Student: The target is cytidine deaminase: MKDQLIQEAIEARKQAYVPYSGFQVGAAVLTGGKVYRGCNVENASYGLTNCAERTAIFKAVSEGEGGHKLEAIAIVADTEGPVSPCGACRQVIAEFSDRNTKIYLTNLHGNTEEWTIDRLLPGAFQADDMEKK

The starting antibody Fv, numbered sequentially along each chain, is: VH: EVQLVQSGAEVKKPGESLKISCKGSGYDYIYIRDGWVRQMPGKGLEWMGDINFDKLKTTYSEKFKVQVTISADKSISTAYLQWSSLKASDTAMYYCARRVVGEDDKENGVYTYWGQGTLVTVSS VL: DIVMTQTPLSLSVTPGQPASISCRSSQSLVGHYGYIMLHWYLQKPGQSPQLLIYKVSNRASGVPDRFSGSGSGTDFTLKISRVEAEDVGVYYCSQGFEMLTTFGQGTKVEIK

Co-folded model of the target and the binder:
Amino acid sequence: MKDQLIQEAIEARKQAYVPYSGFQVGAAVLTGGKVYRGCNVENASYGLTNCAERTAIFKAVSEGEGGHKLEAIAIVADTEGPVSPCGACRQVIAEFSDRNTKIYLTNLHGNTEEWTIDRLLPGAFQADDMEKK
Amino acid sequence: EVQLVQSGAEVKKPGESLKISCKGSGYDYIYIRDGWVRQMPGKGLEWMGDINFDKLKTTYSEKFKVQVTISADKSISTAYLQWSSLKASDTAMYYCARRVVGEDDKENGVYTYWGQGTLVTVSS
Amino acid sequence: DIVMTQTPLSLSVTPGQPASISCRSSQSLVGHYGYIMLHWYLQKPGQSPQLLIYKVSNRASGVPDRFSGSGSGTDFTLKISRVEAEDVGVYYCSQGFEMLTTFGQGTKVEIK
Repeated sequence: MKDQLIQEAIEARKQAYVPYSGFQVGAAVLTGGKVYRGCNVENASYGLTNCAERTAIFKAVSEGEGGHKLEAIAIVADTEGPVSPCGACRQVIAEFSDRNTKIYLTNLHGNTEEWTIDRLLPGAFQADDMEKK
Repeated sequence: EVQLVQSGAEVKKPGESLKISCKGSGYDYIYIRDGWVRQMPGKGLEWMGDINFDKLKTTYSEKFKVQVTISADKSISTAYLQWSSLKASDTAMYYCARRVVGEDDKENGVYTYWGQGTLVTVSS
Repeated sequence: DIVMTQTPLSLSVTPGQPASISCRSSQSLVGHYGYIMLHWYLQKPGQSPQLLIYKVSNRASGVPDRFSGSGSGTDFTLKISRVEAEDVGVYYCSQGFEMLTTFGQGTKVEIK
């Protein structure tokens, strides 16, 4: 499933709307037993630019998967090492993740790292645990 | 190899209209945007605005958006900068520059290509 | 508009000595995935501007390795490790990530 999800992210990257930077990113999420693709979508007003992983997650929620945690997410870009999500995107991933969620950060050259949400956003489970008391 | 060739120098009087051009080459890009940059005598660079060749959507600097019109004719790969009524303060060098987005281009979104400049002189 | 402020506005350098130019933006230029559309241009006397450094630290084609760029957030630096006579001209930083592009005021580099 890992390799299939990464391939879905690679295909999603091809659809990126990036007229300002040209930096194409693809993402694929596995949730509720289904795969949802996303690509980054730039806007002339930079604050309205939407990252690939948020696009994929928002699509999944809009299609009824908002009650499920992510089983896995793959994120790909043409980078020397595995792509690194921005802070805002890490927070959105964390909202839908648990300790079992697999996070695949990869480039186009087979350089893939598997992360957990604790590595992506240190302390996420601690904050969540305290708030639910 | 993108080349931008601008129209020749202009000598005008206040109140006259003017349209200068920038003809580009290099067609193997997903997105093409041509911008205009003013340089007044002895001064720095000022971005005036740009135009997306595919959608012909223009973005202007706040300073210039009521002073000039930017347009393009994509059938001849040419961008234009236009004044309806020139002032002496419009005397400057005007550069066009191109930023492109192509597959695997590390300089994507950067004004890499510059025209030779068009000197506009407005005097009575 | 994002304001780009360069310091110094003028530099007089002995040949072979280093030079450093600072560029500060009025707000952070860090985009998604860490890319930053911050660029440096050189305009030699009588010439059009030419791209020198793109996206903070990448040298454009044909630019010697004595030129380097660095920075993040709001603070960026262009360094010339050993200034040569051919390096004279005006250096501009720019940001190209916003809907609008803006240039710094320019830094004139001379040989003394």

Tutor: All the structures and binding changes here are computed predictions, with no measurement behind them.

Student: The first round pairs heavy-chain K57I with light-chain Y35L. What happens?

Tutor: Predicted affinity rises, and both mutations are kept. Light-chain Tyr35 lies against target Ser21 and Phe23 and hydrogen-bonds to Glu42, whereas the smaller leucine only grazes Ser21. Heavy-chain position 57 has no lasting contact before or after, and some packing elsewhere disappears. The contacts don't explain the gain, and neither mutation can take the credit alone.

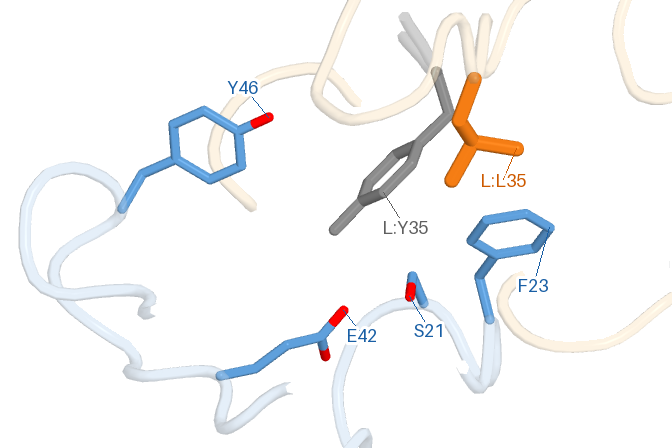
Light-chain Y35L, with the old side chain gray, the new one orange, and target Ser21, Phe23, Glu42 and Tyr46 blue. In every panel, a dashed line is a polar contact in that particular model; the text goes by what most predictions agree on, which may be fewer bonds.

Student: What does light-chain M99Y do on top of that?

Tutor: The modelled interaction gets stronger, making this the best design so far. Methionine rests against target Tyr20. Tyrosine keeps that contact, reaches target Tyr46 and hydrogen-bonds to Thr49. Its ring probably suits the aromatic neighbors, while its hydroxyl offers a polar group that methionine lacks. Light-chain His32 also gains contact with target Thr49, and light-chain Leu35 with target Phe23.

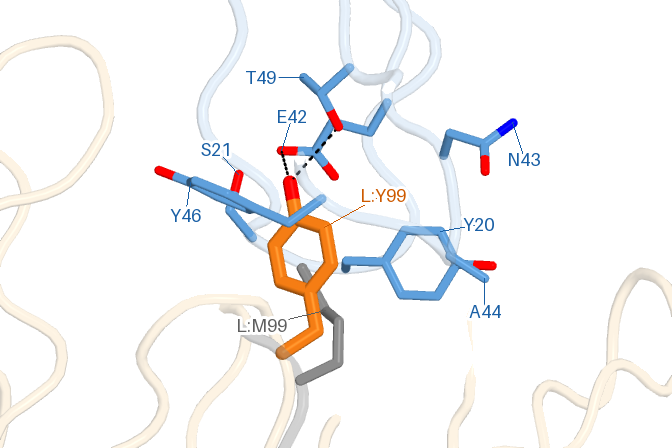
Light-chain M99Y among target Tyr20, Glu42, Tyr46 and Thr49.

Student: And heavy-chain N52L?

Tutor: It is favored by the calculation and joins the earlier mutations in the best design so far. Asparagine hardly reaches target Pro19, but leucine settles against it. A nonpolar side chain of similar size is plausibly a better partner for proline's hydrocarbon ring. Light-chain Tyr99 now leans on target Glu42 as well.

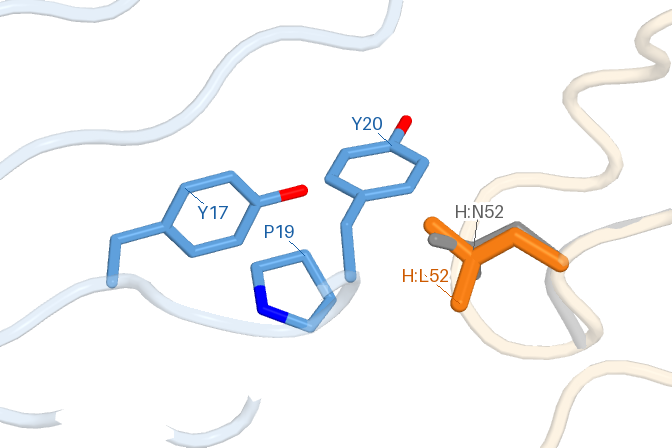
Heavy-chain N52L beside target Tyr17, Pro19 and Tyr20.

Student: How does light-chain L35W fare?

Tutor: It scores below the best design so far, so leucine stays. Both side chains contact target Phe23, and the much larger tryptophan finds no additional partner. Meanwhile, heavy-chain Asp104 loses its salt bridge to target Arg13. The extra bulk may shift how the antibody sits.

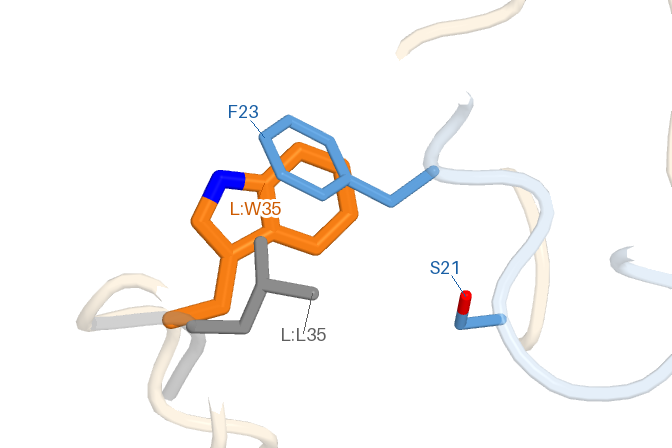
Light-chain L35W next to target Ser21 and Phe23.

Student: What about L35F and Y99L together in the light chain?

Tutor: Predicted affinity falls sharply, and the pair is dropped. Phenylalanine touches target Ser21 as well as Phe23. Leucine at 99 contacts target Tyr20, Ala44 and Tyr46, but cannot make the hydrogen bonds that tyrosine now forms with Glu42 and Thr49. The Arg13 salt bridge goes too, as do hydrogen bonds from heavy-chain Asn108 to the backbone of target Gly22 and from the backbone of light-chain His32 to target Tyr46. This round alone cannot divide the blame.

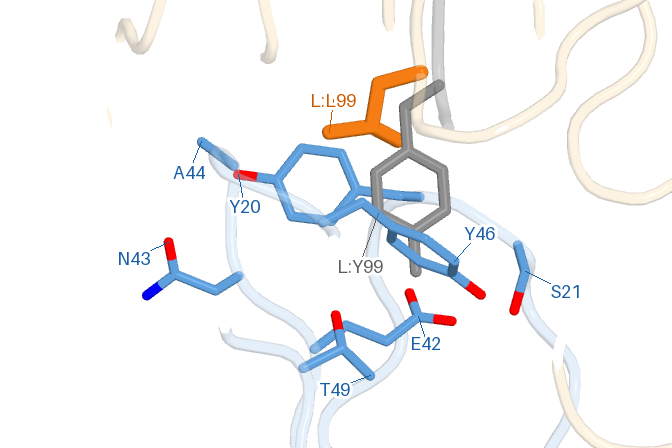
Light-chain Y99L with target Tyr20, Glu42, Ala44, Tyr46 and Thr49.

Student: Suppose heavy-chain R33M comes with light-chain Y99I?

Tutor: That variant is expected to be a weaker binder and is set aside. Heavy-chain Arg33 lies against target Tyr20 and hydrogen-bonds to its backbone; methionine preserves only the packing. Isoleucine at 99 touches target Tyr20 and Ala44, giving up Glu42, Tyr46 and Thr49. Both mutations remove polar links, so either could contribute.

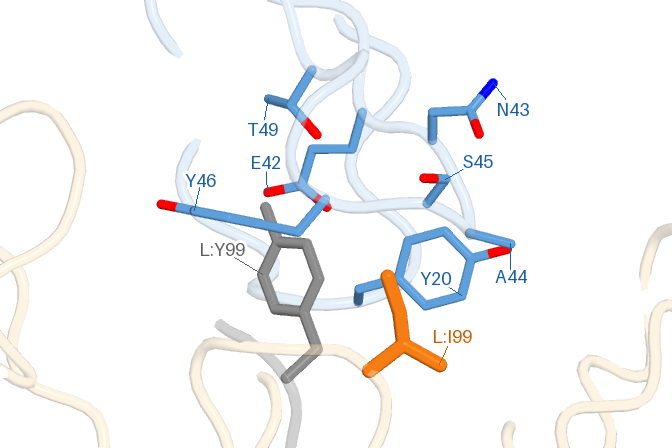
Light-chain Y99I near target Tyr20, Glu42, Ala44, Tyr46 and Thr49.

Student: And heavy-chain I57L with light-chain Y99R?

Tutor: The modelled interaction gets much weaker, so neither is kept. Heavy-chain position 57 only skims the target with either side chain. Arginine at 99 might seem a natural partner for target Glu42, yet no salt bridge forms there. It contacts target Tyr20 and Ala44 without tyrosine's hydrogen bonds, and heavy-chain Asp104 parts from target Arg13. Losing tyrosine is the likelier cause, though it isn't isolated here.

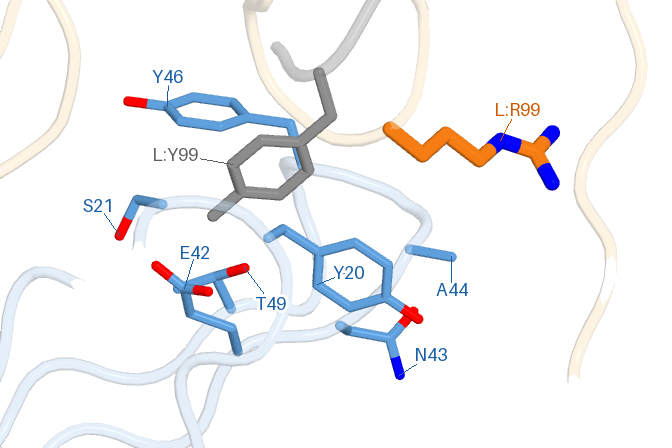
Light-chain Y99R alongside target Tyr20, Glu42, Ala44, Tyr46 and Thr49.

Student: What comes of heavy-chain L52V?

Tutor: Predicted affinity is about unchanged, and leucine remains. Valine holds on to target Pro19 and adds Tyr20. Elsewhere, heavy-chain Val101 leaves Pro19, while heavy-chain Asp104 is no longer near the like charge of target Asp78. These small shifts may cancel, and either aliphatic side chain seems to serve.

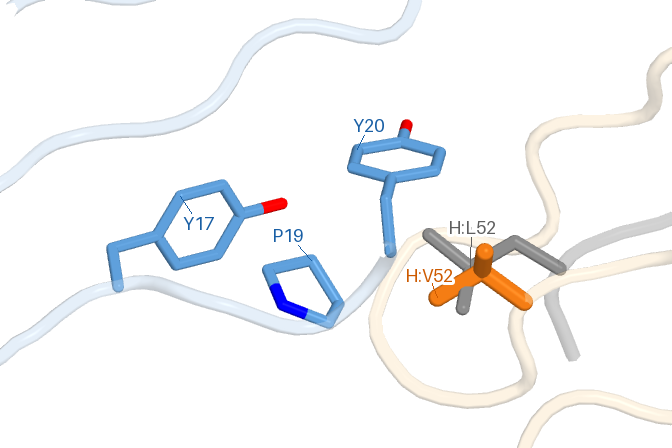
Heavy-chain L52V with target Tyr17, Pro19 and Tyr20.

Student: How about light-chain E98D?

Tutor: It scores roughly level with the best design so far and isn't adopted. The shorter aspartate keeps both the charge and the contact with target Tyr46, which may be why little changes. Light-chain Tyr99 picks up target Asn43, while light-chain Leu35 slips off target Phe23.

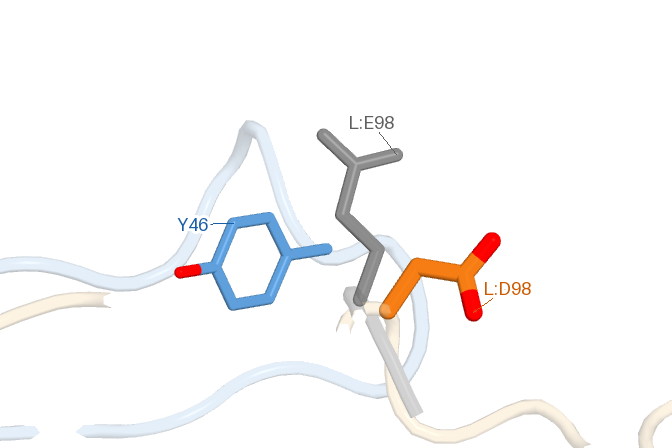
Light-chain E98D beside target Tyr46.

Student: What does heavy-chain L52F do?

Tutor: The calculation disfavors it, so leucine stays. Phenylalanine still meets target Pro19, but the salt bridge to target Arg13 is lost, along with the packing of light-chain Tyr99 against target Glu42. Taken with asparagine, leucine and valine, this suggests a spot that suits a nonpolar group of modest size.

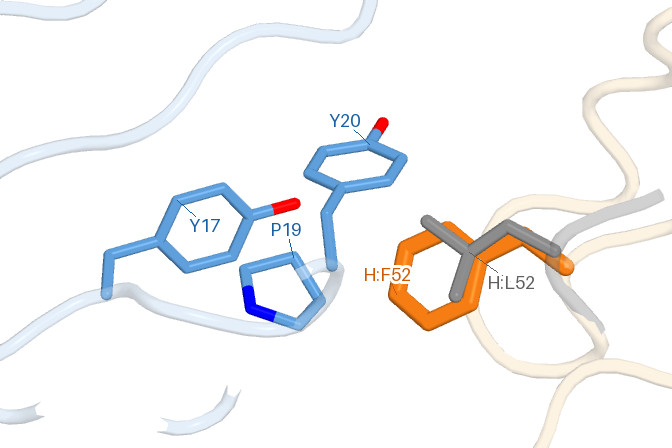
Heavy-chain L52F near target Tyr17, Pro19 and Tyr20.

Student: And light-chain Y99L by itself?

Tutor: Predicted affinity falls, and tyrosine is retained. Leucine sits against target Tyr20 and Ala44, losing Tyr46 and the hydrogen bonds to Glu42 and Thr49. Heavy-chain Asn108 also loses its bond to target Gly22. Replacing tyrosine therefore has a cost of its own, and the steeper fall when L35F accompanies it suggests that phenylalanine adds harm in that pairing.

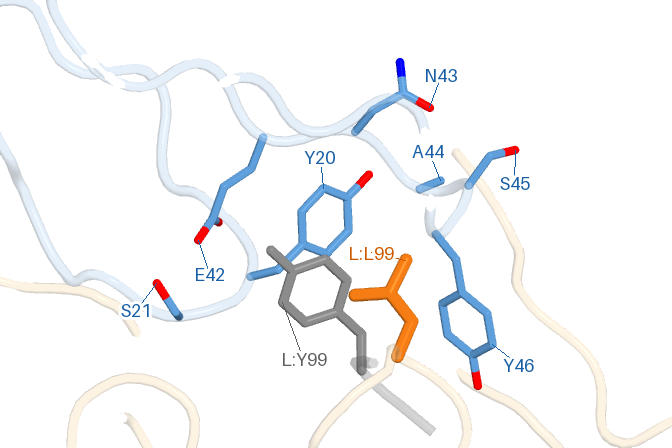
Light-chain Y99L among target Tyr20, Glu42, Ala44 and Tyr46.

Student: What about light-chain Y99I alone?

Tutor: This also scores below the best design so far and is dropped. Isoleucine has the same target partners as leucine, and the same hydrogen bonds vanish. Light-chain Leu35 also loses target Phe23. With methionine, leucine and isoleucine all trailing tyrosine, hydrophobicity alone seems insufficient, although these variants don't separate the value of the ring from that of the hydroxyl.

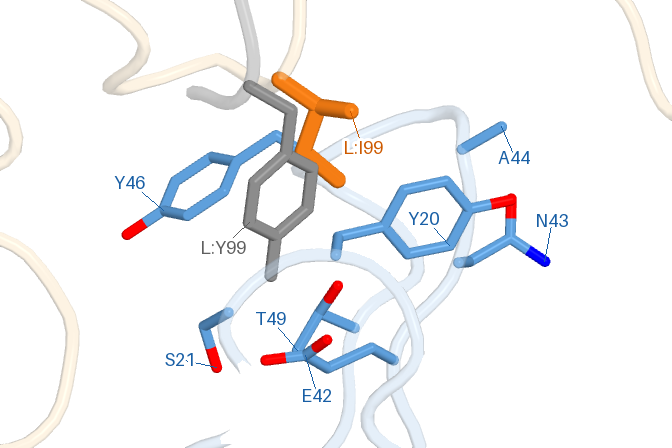
Light-chain Y99I with target Tyr20, Glu42, Ala44, Tyr46 and Thr49.

Student: How does heavy-chain K55R combine with light-chain Y99L?

Tutor: The result is expected to be a far weaker binder, and neither mutation is carried forward. Arginine keeps lysine's contact with target Tyr17 and adds a hydrogen bond to it. Leucine brings its familiar losses, however, and the backbone of light-chain His32 lets go of target Tyr46. The pair fares worse than Y99L alone, so K55R appears to hurt in this setting despite its new bond.

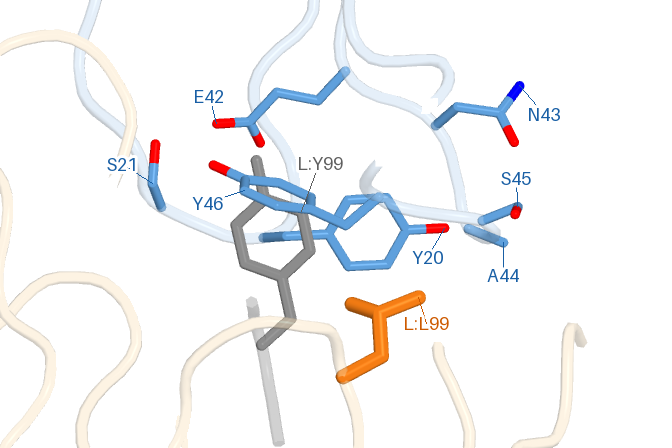
Light-chain Y99L next to target Tyr20, Glu42, Ala44 and Tyr46.

Student: What happens with heavy-chain V101S and light-chain H32T?

Tutor: The modelled interaction gets weaker, and both are discarded. Valine fits against target Pro19 and Gly22, which the small, polar serine merely brushes. Histidine contacts target Tyr46 and Thr49, whereas threonine keeps only a faint touch on Tyr46, without the backbone hydrogen bond. Looser packing at either site could be responsible.

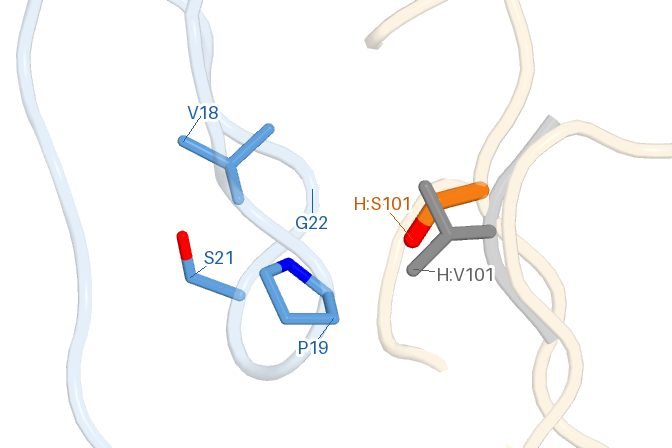
Heavy-chain V101S beside target Val18, Pro19, Ser21 and Gly22.

Student: And D104R with G109L, both in the heavy chain?

Tutor: They are strongly disfavored by the calculation and aren't kept. Reversing the charge at 104 removes the salt bridge to target Arg13, and arginine finds no stable partner, not even target Asp78. Glycine at 109 sits at the fringe of target Tyr20 and Ser21; leucine makes no lasting contact and may distort the loop. Heavy-chain Arg33 also loses its bond to target Tyr20. The two mutations' shares can't be separated.

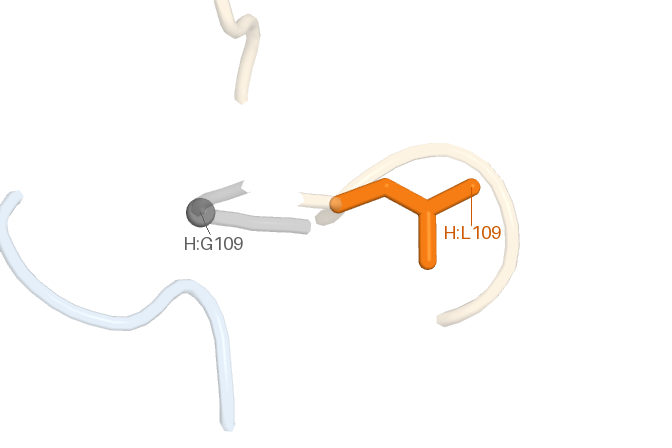
Heavy-chain G109L, with the old binder laid onto the new pose and no target residue near enough to draw.

Student: What about heavy-chain N108Y with light-chain Y33T?

Tutor: Predicted affinity falls steeply, so the pair is rejected. The antibody can't be placed reliably on the target, leaving its new contacts unknown. Beforehand, heavy-chain Asn108 bonds to the backbone of target Gly22. Light-chain Tyr33 nestles among target Phe23, Val25, Cys51, Glu53, Val83 and Pro85, hydrogen-bonding to Glu53 and the backbone of Ala52. Threonine is probably too short to fill that pocket, though added bulk at 108 may matter too.

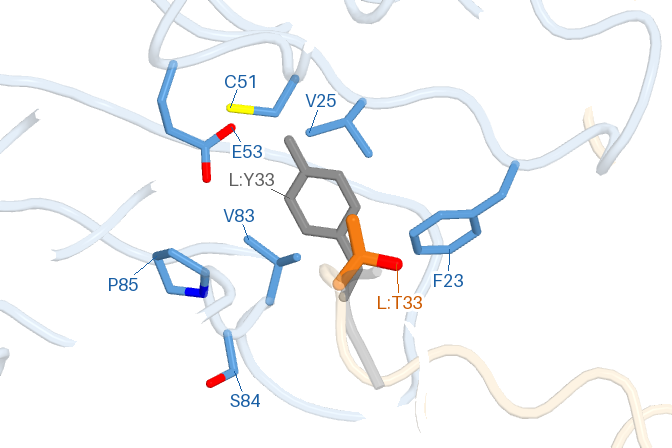
Light-chain Y33T with target Phe23, Val25, Cys51, Glu53, Val83 and Pro85.

Student: How do heavy-chain V110I and light-chain H32S fare?

Tutor: They score below the best design so far, which stands. Heavy-chain position 110 has no settled contact either way. Serine hydrogen-bonds to target Tyr46 but lacks histidine's packing against Tyr46 and Thr49, and the salt bridge to target Arg13 disappears. As with threonine, losing the ring may be the cost, but neither replacement is tested alone.

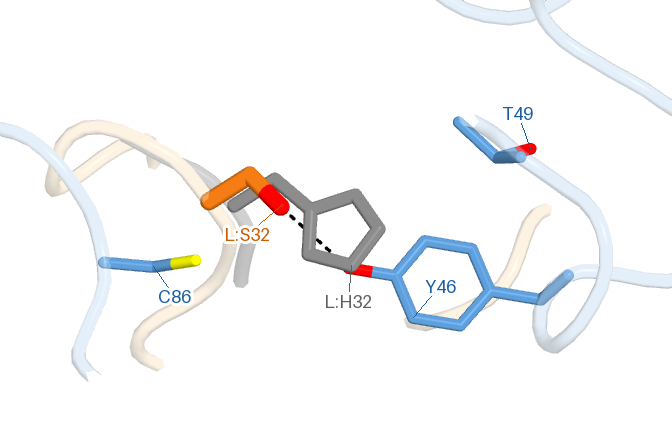
Light-chain H32S near target Tyr46, Thr49 and Cys86.

Student: Which design comes out best overall?

Tutor: The one from the third round, carrying heavy-chain N52L and K57I with light-chain Y35L and M99Y. It is expected to be a much stronger binder than the start, and its interface is predicted with confidence. Its sequence is: VH: EVQLVQSGAEVKKPGESLKISCKGSGYDYIYIRDGWVRQMPGKGLEWMGDILFDKLITTYSEKFKVQVTISADKSISTAYLQWSSLKASDTAMYYCARRVVGEDDKENGVYTYWGQGTLVTVSS VL: DIVMTQTPLSLSVTPGQPASISCRSSQSLVGHYGLIMLHWYLQKPGQSPQLLIYKVSNRASGVPDRFSGSGSGTDFTLKISRVEAEDVGVYYCSQGFEYLTTFGQGTKVEIK

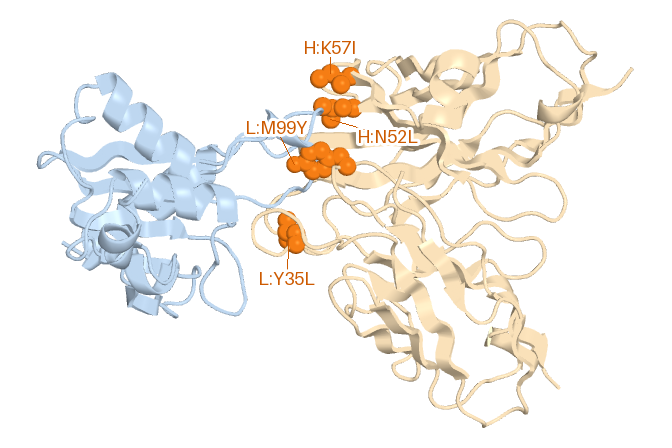
The whole final complex, with the target pale blue, the binder pale orange and side chains that differ from the start as orange spheres.

Student: So what does this target want from a binder?

Tutor: The predictions most clearly favor tyrosine at light-chain 99, spanning target Tyr20 and Tyr46 while bonding to Glu42 and Thr49, and leucine or valine at heavy-chain 52, against target Pro19.

On the less direct evidence of paired mutations, they favor keeping light-chain Tyr33 in its pocket by target Glu53 and light-chain His32 against target Tyr46. The same goes for heavy-chain Arg33 and Asn108, which bond to the target's backbone, heavy-chain Lys55 by target Tyr17, nonpolar heavy-chain Val101 on target Pro19, and acidic heavy-chain Asp104 opposite target Arg13.

They disfavor swapping leucine for a bulky ring at heavy-chain 52 or light-chain 35, and trading the tyrosine at light-chain 99 for a side chain that offers only nonpolar packing.